# Designing a minibinder for a phage tail assembly chaperone

The target is a phage tail assembly chaperone from an unclassified Psychrobacillus, possibly just one domain of it.

Target sequence: MNLLKKLLSTDLNVTKQVYIKRLDAVLTVKGITSSEFEEIQERATYYQGKGNKKTKKFEALQASHMTIAKCLIEPNLNNKEVLDAKSVEEGWQAVSKLFLPGEQELLETAIGECSGFVDGEVNTEEGVEEIKN

Starting binder: SRDREIARELIEEVRESGGDDEELREALREMLRDPRLSPAAREALESLLAMVEGRASGPVLDGDDPETAFRLARAGRRIYYRRAAR

Structure prediction before any mutation:
Amino acid sequence: MNLLKKLLSTDLNVTKQVYIKRLDAVLTVKGITSSEFEEIQERATYYQGKGNKKTKKFEALQASHMTIAKCLIEPNLNNKEVLDAKSVEEGWQAVSKLFLPGEQELLETAIGECSGFVDGEVNTEEGVEEIKN
Amino acid sequence: SRDREIARELIEEVRESGGDDEELREALREMLRDPRLSPAAREALESLLAMVEGRASGPVLDGDDPETAFRLARAGRRIYYRRAAR
């Protein structure tokens, strides 16, 4: 089988279900793509100062919430009903109004797994450090 | 890479410190003593320490490594809520 054809035909859509006890509900998340996170990173980066002395500031909390909102397939937080009910302009602004900190952690764990960012996996670089950078 | 290894260790320290800001601060300072850190890894760790210490500016997130960027955003959220829970 031609590897290039397999890569071109294979979907990047990995999903996971997350149970949230407080809601007695199962939510569905997908992984974040590189292009999606680049957009989030850009939107969460702010410049302060004037002229040639601008300083870049990355708002980590905003980026985290934008990632959760982008990857949450069910429910979709960019739904008009959600936006109206929480008086926000975009779904990421509703994340802290809908989910407890521990629930946000559960969602991000699943998103990381779907994205191929596997926690707890043995990494040869972490387990055996022989290479100088 | 060494930078990815450090980022993963940092994330685990944030997860395991349980909201004890002093323990998290000491872990970050210990990591910053490693002379093998790349400039980017050092800047990221210093920015996380700044957030834990309540200073205004967050990290300059450099980059072409989405996994590191994702992990730093997640660490920032964890730190934020730990400070809010005090």

All structures and binding outcomes here are computed predictions, not laboratory measurements.

## Helix 4 and the loop before it

Problem 1: Binder Pro66, in helix 4, grazes target Ser34 and Phe117. What does Pro66 to Asn do?

Solution: Predicted binding is reduced, so the starting design remains the current lead. No reliable bound structure emerges to explain why.

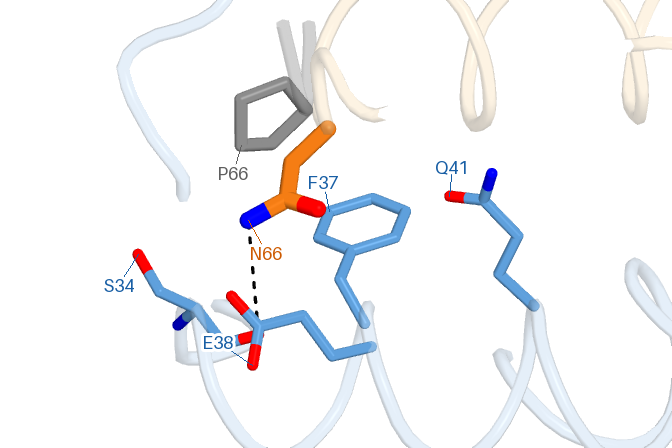
Pro66 to Asn near target Ser34, Phe37, Glu38 and Gln41, with the old side chain gray, the new one orange and target residues blue. The close-ups each come from a single predicted structure, whose polar contacts are dashed; some don't hold up in repeat predictions, and the text doesn't count them.

Problem 2: Binder loop residue Leu61 rests against target Gln41 and Phe58, with a backbone hydrogen bond to the former, while binder Glu67 meets target Phe117. How do Leu61 to Phe, Pro66 to Glu and Glu67 to Asp fare together?

Solution: The calculation disfavors them. The binder's placement is uncertain, and no single mutation can be blamed.

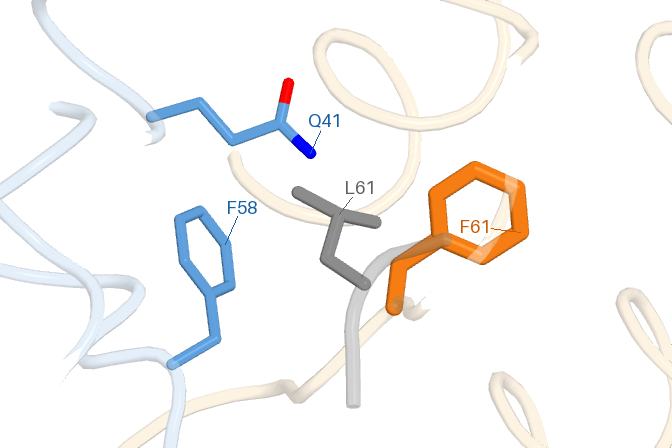
Leu61 to Phe, overlaid on the earlier pose, beside target Gln41 and Phe58.

Problem 3: Binder Ala73, midway along helix 4, touches target Phe58. What follows from Ala73 to Ile?

Solution: Predicted binding is greatly improved, and this becomes the current lead. Isoleucine reaches target Phe37, Phe58, Ala63 and Ser64, probably filling a largely hydrophobic hollow too deep for alanine's methyl group. The binder shifts: its Arg74 gains a salt bridge to target Glu108, its Arg15 loses one to target Glu105, and its Arg77 loses a hydrogen bond to target Ser64.

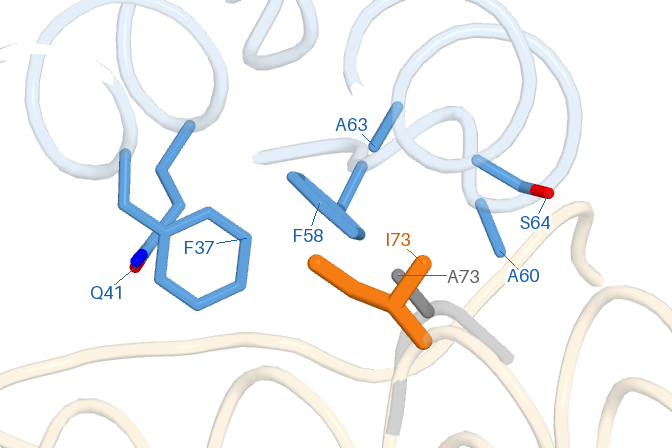
Ala73 to Ile among target Phe37, Phe58, Ala63 and Ser64.

Problem 4: Binder loop residue Gly58 shares a backbone hydrogen bond with target Phe58; binder Arg8 and Asp62 lack steady contacts. What about Arg8 to Asn, Gly58 to Trp and Asp62 to Trp?

Solution: The set is strongly disfavored and yields no trustworthy complex. Tryptophan may not suit a loop shape that glycine allows, though the mutations cannot be separated.

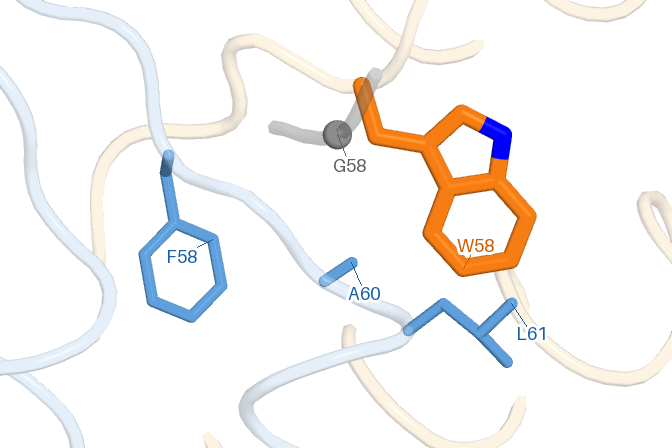
Gly58 to Trp near target Phe58, Ala60 and Leu61.

Problem 5: Binder Pro66 now lies against target Phe37 and Phe117, binder Arg71 skims target Phe117, Val118 and Asp119, and binder Glu12 has no lasting contact. How do Glu12 to Gln, Pro66 to Asn and Arg71 to Leu compare?

Solution: Predicted binding falls sharply, with no dependable placement. Losing proline's packing against two aromatic rings may contribute.

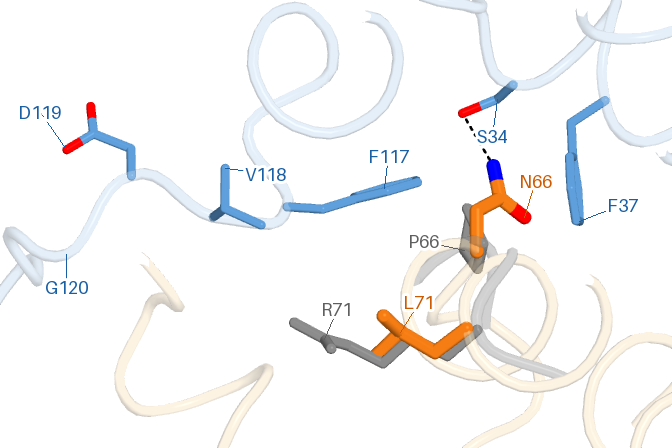
Pro66 to Asn and Arg71 to Leu near target Phe37, Phe117, Val118 and Asp119.

Problem 6: Binder loop residue Ser57 hydrogen-bonds with target Phe58, Glu59 and Ala60. Binder Arg71 still skims the target, and binder Asp20 holds no contact. What comes of Asp20 to Thr, Ser57 to Glu and Arg71 to Ser?

Solution: The calculation strongly favors them, and all three join the current lead. None of the new residues steadily touches the target. Instead the binder repositions: its Arg2 and Glu5 form salt bridges with target Glu38 and Lys56, respectively, and its Ser38 hydrogen-bonds to the backbone of target Phe117. The benefit seems indirect and cannot be assigned to one mutation.

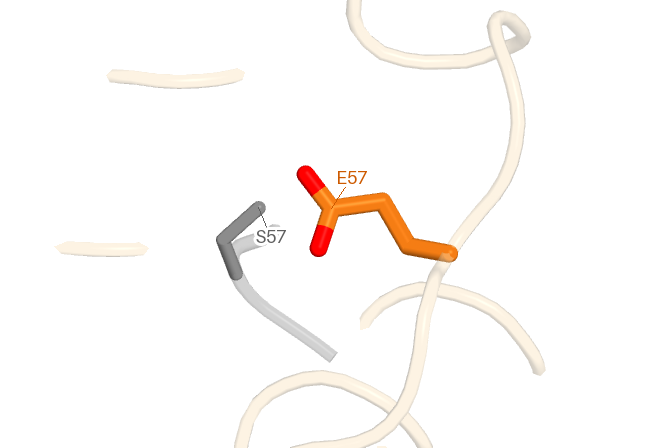
Ser57 to Glu, with the old binder overlaid on the new pose and no target residue close enough to draw.

## Around the target's phenylalanines

Problem 7: Binder Glu67 leans on target Phe117. Does Glu67 to Asp alone matter?

Solution: Predicted binding is much reduced, and the bound arrangement is unresolved. Aspartate keeps the charge, so its shorter reach or weaker preference for helices may be responsible.

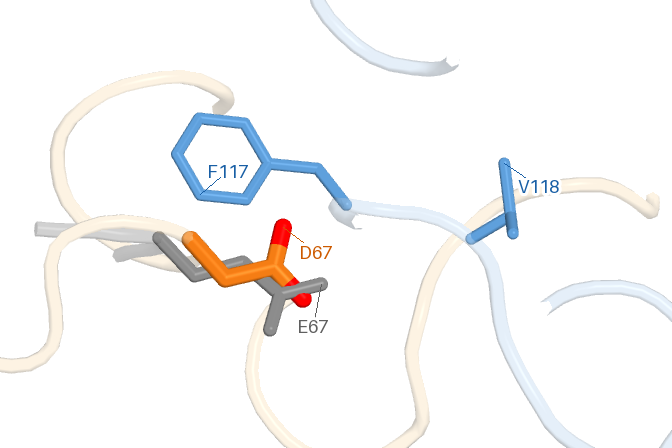
Glu67 to Asp beside target Phe117 and Val118.

Problem 8: Binder Pro66 still contacts target Phe37 and Phe117. How does Pro66 to Asn fare in the repositioned binder?

Solution: It is strongly disfavored. Asparagine keeps target Phe37 but loses target Phe117, suggesting that touching both rings is useful.

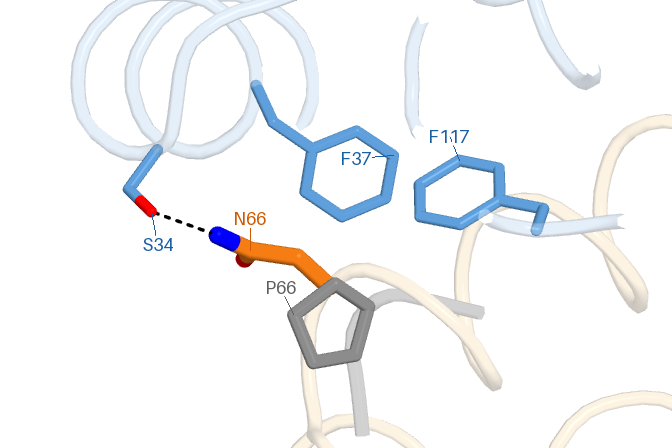
Pro66 to Asn with target Ser34, Phe37 and Phe117.

Problem 9: Binder Ile6, in helix 1, sits against target Phe58. What happens with Ile6 to Leu?

Solution: Predicted binding drops steeply. Leucine still meets the ring, but the binder shifts, parting its Arg2, Glu9 and Pro66 from target Gln41, Lys57 and Phe37, respectively. Isoleucine's branching close to the backbone may help seat helix 1.

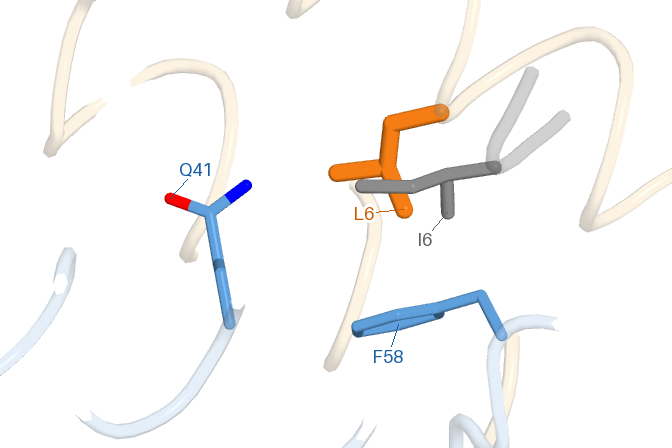
Ile6 to Leu near target Gln41 and Phe58.

Problem 10: Binder Glu5 pairs with target Lys56. Binder Arg74 forms a salt bridge with target Glu105, touches target Glu108 and hydrogen-bonds to target Thr109. What do Glu5 to Asp and Arg74 to His do?

Solution: The pair is heavily disfavored, leaving no credible complex. Both side chains shorten and histidine is mostly uncharged, so either salt bridge could suffer.

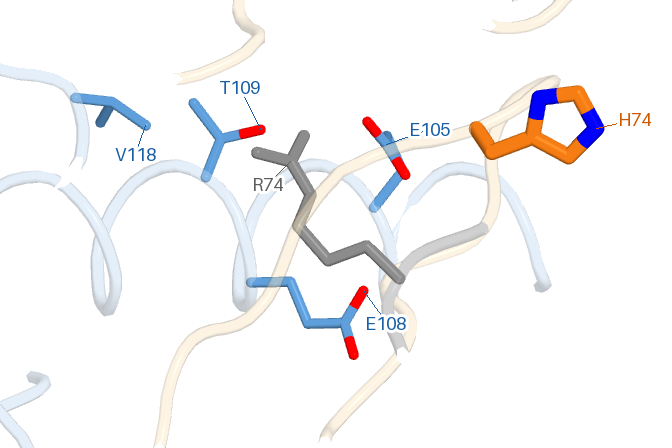
Arg74 to His, overlaid on the earlier pose, near target Glu105, Glu108 and Thr109.

Problem 11: Binder Glu9, in helix 1, lies along target Lys57 and Phe58, and binder Pro66 meets target Phe37 and Phe117. What results from Glu9 to Met with Pro66 to Asn?

Solution: Predicted binding is improved, and both enter the current lead. Methionine covers target Lys56, Lys57 and Phe58. Asparagine keeps both of proline's contacts and hydrogen-bonds to target Ser34, while binder Arg2 leaves target Gln41. Asparagine alone is disfavored in trial 8, so methionine makes the difference here, perhaps because its flexible, nonpolar chain suits the ring and the lysines' hydrocarbon stems.

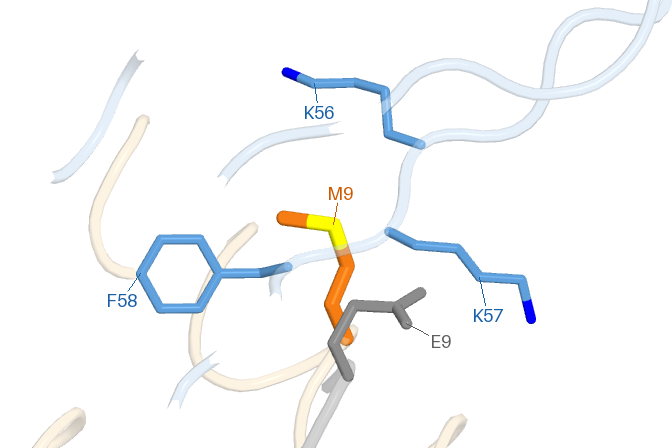
Glu9 to Met beside target Lys56, Lys57 and Phe58.

## The flanks of the interface

Problem 12: In helix 4, binder Gly76 brushes target Ala60 and binder Tyr80 covers target Leu61. Binder loop residue Gly19 has no steady partner. What about Gly19 to Leu, Gly76 to Gln and Tyr80 to Asn?

Solution: Predicted binding is greatly reduced. Glutamine meets target Ala60, and the new asparagine still reaches target Leu61. Despite new hydrogen bonds elsewhere, binder Glu16 loses its salt bridge to target Lys57, and binder Asn66 loses target Ser34 and Phe117. These losses may outweigh the gains.

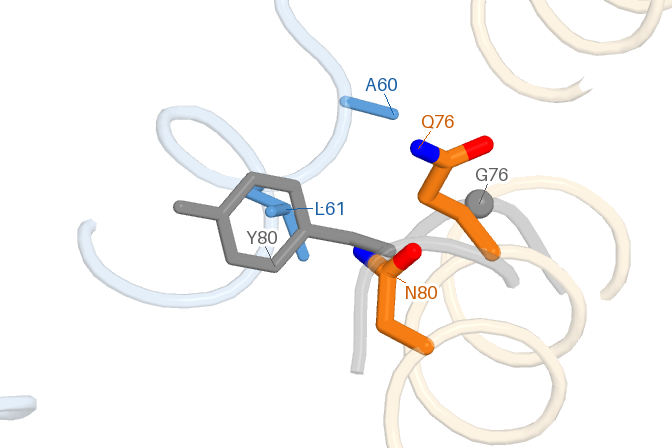
Gly76 to Gln and Tyr80 to Asn near target Ala60 and Leu61.

Problem 13: In a binder loop, Arg36 grazes target Thr109, Val118 and Asp119, while its neighbor Leu37 makes no steady contact. Binder Glu67 touches target Phe117. How do Arg36 to Gln, Leu37 to Gly and Glu67 to Gln fare?

Solution: The calculation strongly disfavors them. Yet binder Gln36 hydrogen-bonds to target Glu113, and binder Gln67 to the backbone of target Phe117. The contacts do not explain the result; glycine might loosen the binder's fold.

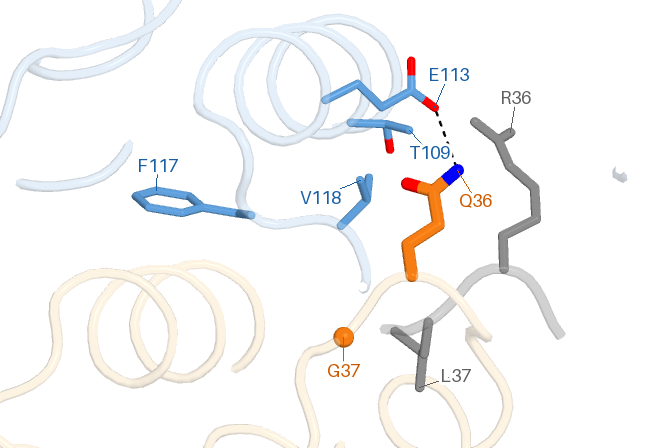
Arg36 to Gln and Leu37 to Gly near target Thr109, Glu113, Phe117 and Val118.

Problem 14: With binder Gly19 retained, what do Gly76 to Gln and Tyr80 to Asn do opposite target Ala60 and Leu61?

Solution: Predicted binding is far below that of the current lead, with no reliable placement. The pair is thus costly even without trial 12's loop mutation.

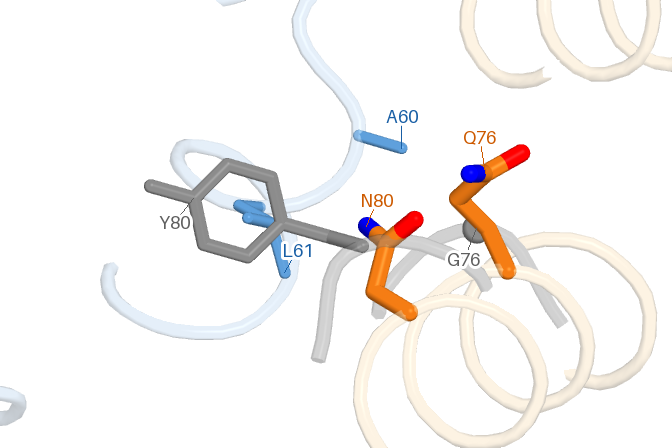
Gly76 to Gln and Tyr80 to Asn facing target Ala60 and Leu61.

Problem 15: Binder Tyr80 rests on target Leu61. What does Tyr80 to Asn do by itself?

Solution: It is heavily disfavored. Asparagine only skims the leucine, although binder Arg2 and Arg77 gain contacts. A broad aromatic ring probably shields this hydrophobic side chain better than a small amide.

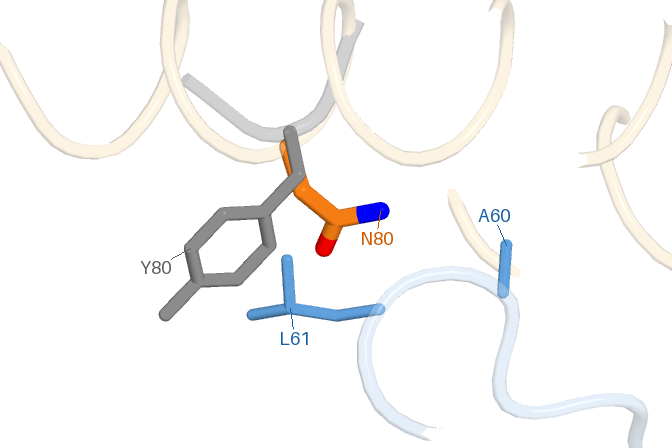
Tyr80 to Asn beside target Ala60 and Leu61.

Problem 16: Binder Leu10, in helix 1, lightly touches target Phe58 and Ala60. What follows from Leu10 to Phe?

Solution: A large reduction in predicted binding follows, and the complex is uncertain. The rigid ring may crowd the interface or the binder's own core.

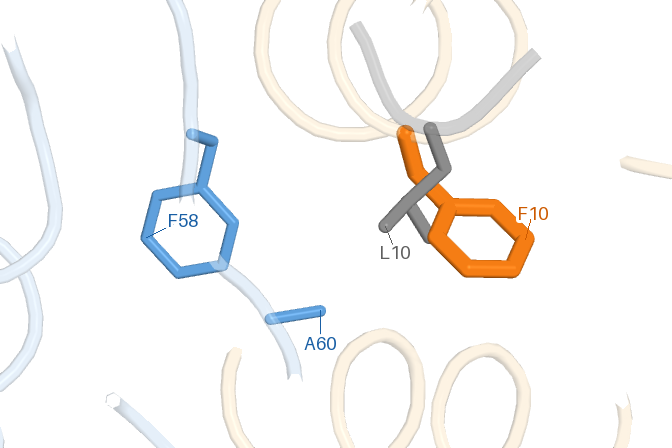
Leu10 to Phe, overlaid on the earlier pose, near target Phe58 and Ala60.

Problem 17: Binder Ile6 and Met9 both touch target Phe58, and binder Asn66 engages target Ser34, Phe37 and Phe117. What of Ile6 to Arg, Met9 to Ile and Asn66 to Ser?

Solution: The trio is strongly disfavored and gives no dependable structure. Putting a charge into the nonpolar cluster around target Phe58 is one possible cause.

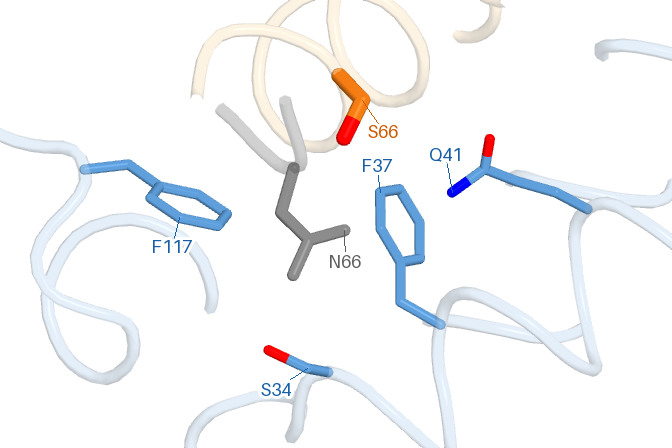
Asn66 to Ser, overlaid on the earlier pose, near target Ser34, Phe37, Gln41 and Phe117.

Problem 18: Binder Gly76 just reaches target Ala60. How does Gly76 to Gln fare alone?

Solution: Predicted binding is sharply reduced. Glutamine presses against the alanine, while binder Glu5 and Glu16 lose their salt bridges to target Lys56 and Lys57. The added bulk may disturb how helix 1 meets that strand.

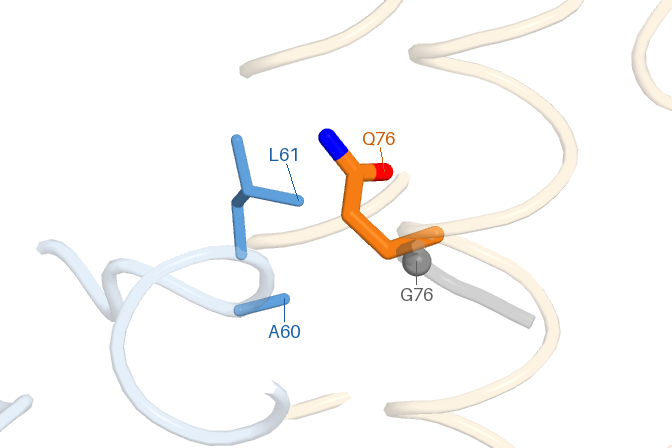
Gly76 to Gln beside target Ala60 and Leu61.

Problem 19: Binder Leu48, in helix 3, has no steady target contact, and binder Tyr80 covers target Leu61. What do Leu48 to Ala and Tyr80 to Asn produce?

Solution: The calculation strongly disfavors the pair. The new asparagine touches target Leu61, and binder Arg36 and Asn66 gain hydrogen bonds to target Asp119 and Gln41, respectively. Losing the tyrosine could suffice, as in trial 15, so alanine's role is unclear.

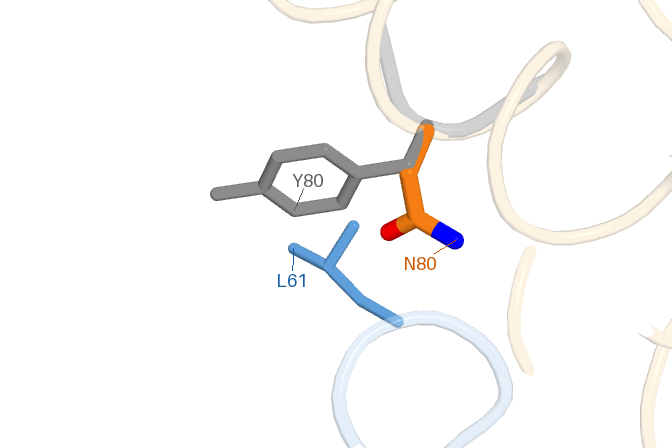
Tyr80 to Asn next to target Leu61.

## The whole interface

The best design is the current lead from trial 11, with predicted binding greatly improved over the start. It carries Glu9 to Met, Asp20 to Thr, Ser57 to Glu, Pro66 to Asn, Arg71 to Ser and Ala73 to Ile.

Final binder: SRDREIARMLIEEVRESGGTDEELREALREMLRDPRLSPAAREALESLLAMVEGRAEGPVLDGDDNETAFSLIRAGRRIYYRRAAR

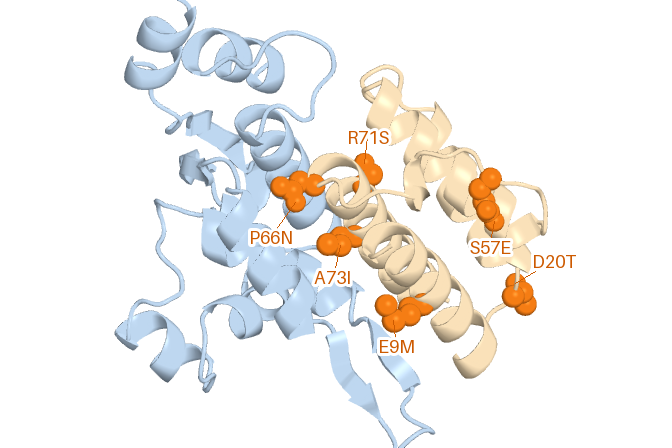
The final complex, with the target pale blue, the binder pale orange and side chains that differ from the start as orange spheres.

The predictions favor a hydrophobic center on binder helix 4, where Ala69, Phe70 and Ile73 together cover target Phe37, Phe58 and Phe117. Further along, they favor long, positive side chains, with binder Arg74, Arg77 and Arg78 facing the acidic patch of target Glu105 and Glu108. Aromatic binder Tyr80 and Tyr81 cover target Leu61, and the latter tyrosine hydrogen-bonds to target His65 and Gln104.

On helix 1, the favored design sets nonpolar Ile6 and Met9 against target Phe58, flanked by salt bridges from binder Arg2, Glu5 and Glu16 to target Glu38, Lys56 and Lys57. Binder Asn66 is favored only alongside Met9.

In the binder, the calculations argue against shortening Glu67, swapping Ile6 for leucine, enlarging Leu10 or Gly76, and trading Tyr80 for a small polar residue. Extra hydrogen bonds do not by themselves ensure better predicted binding.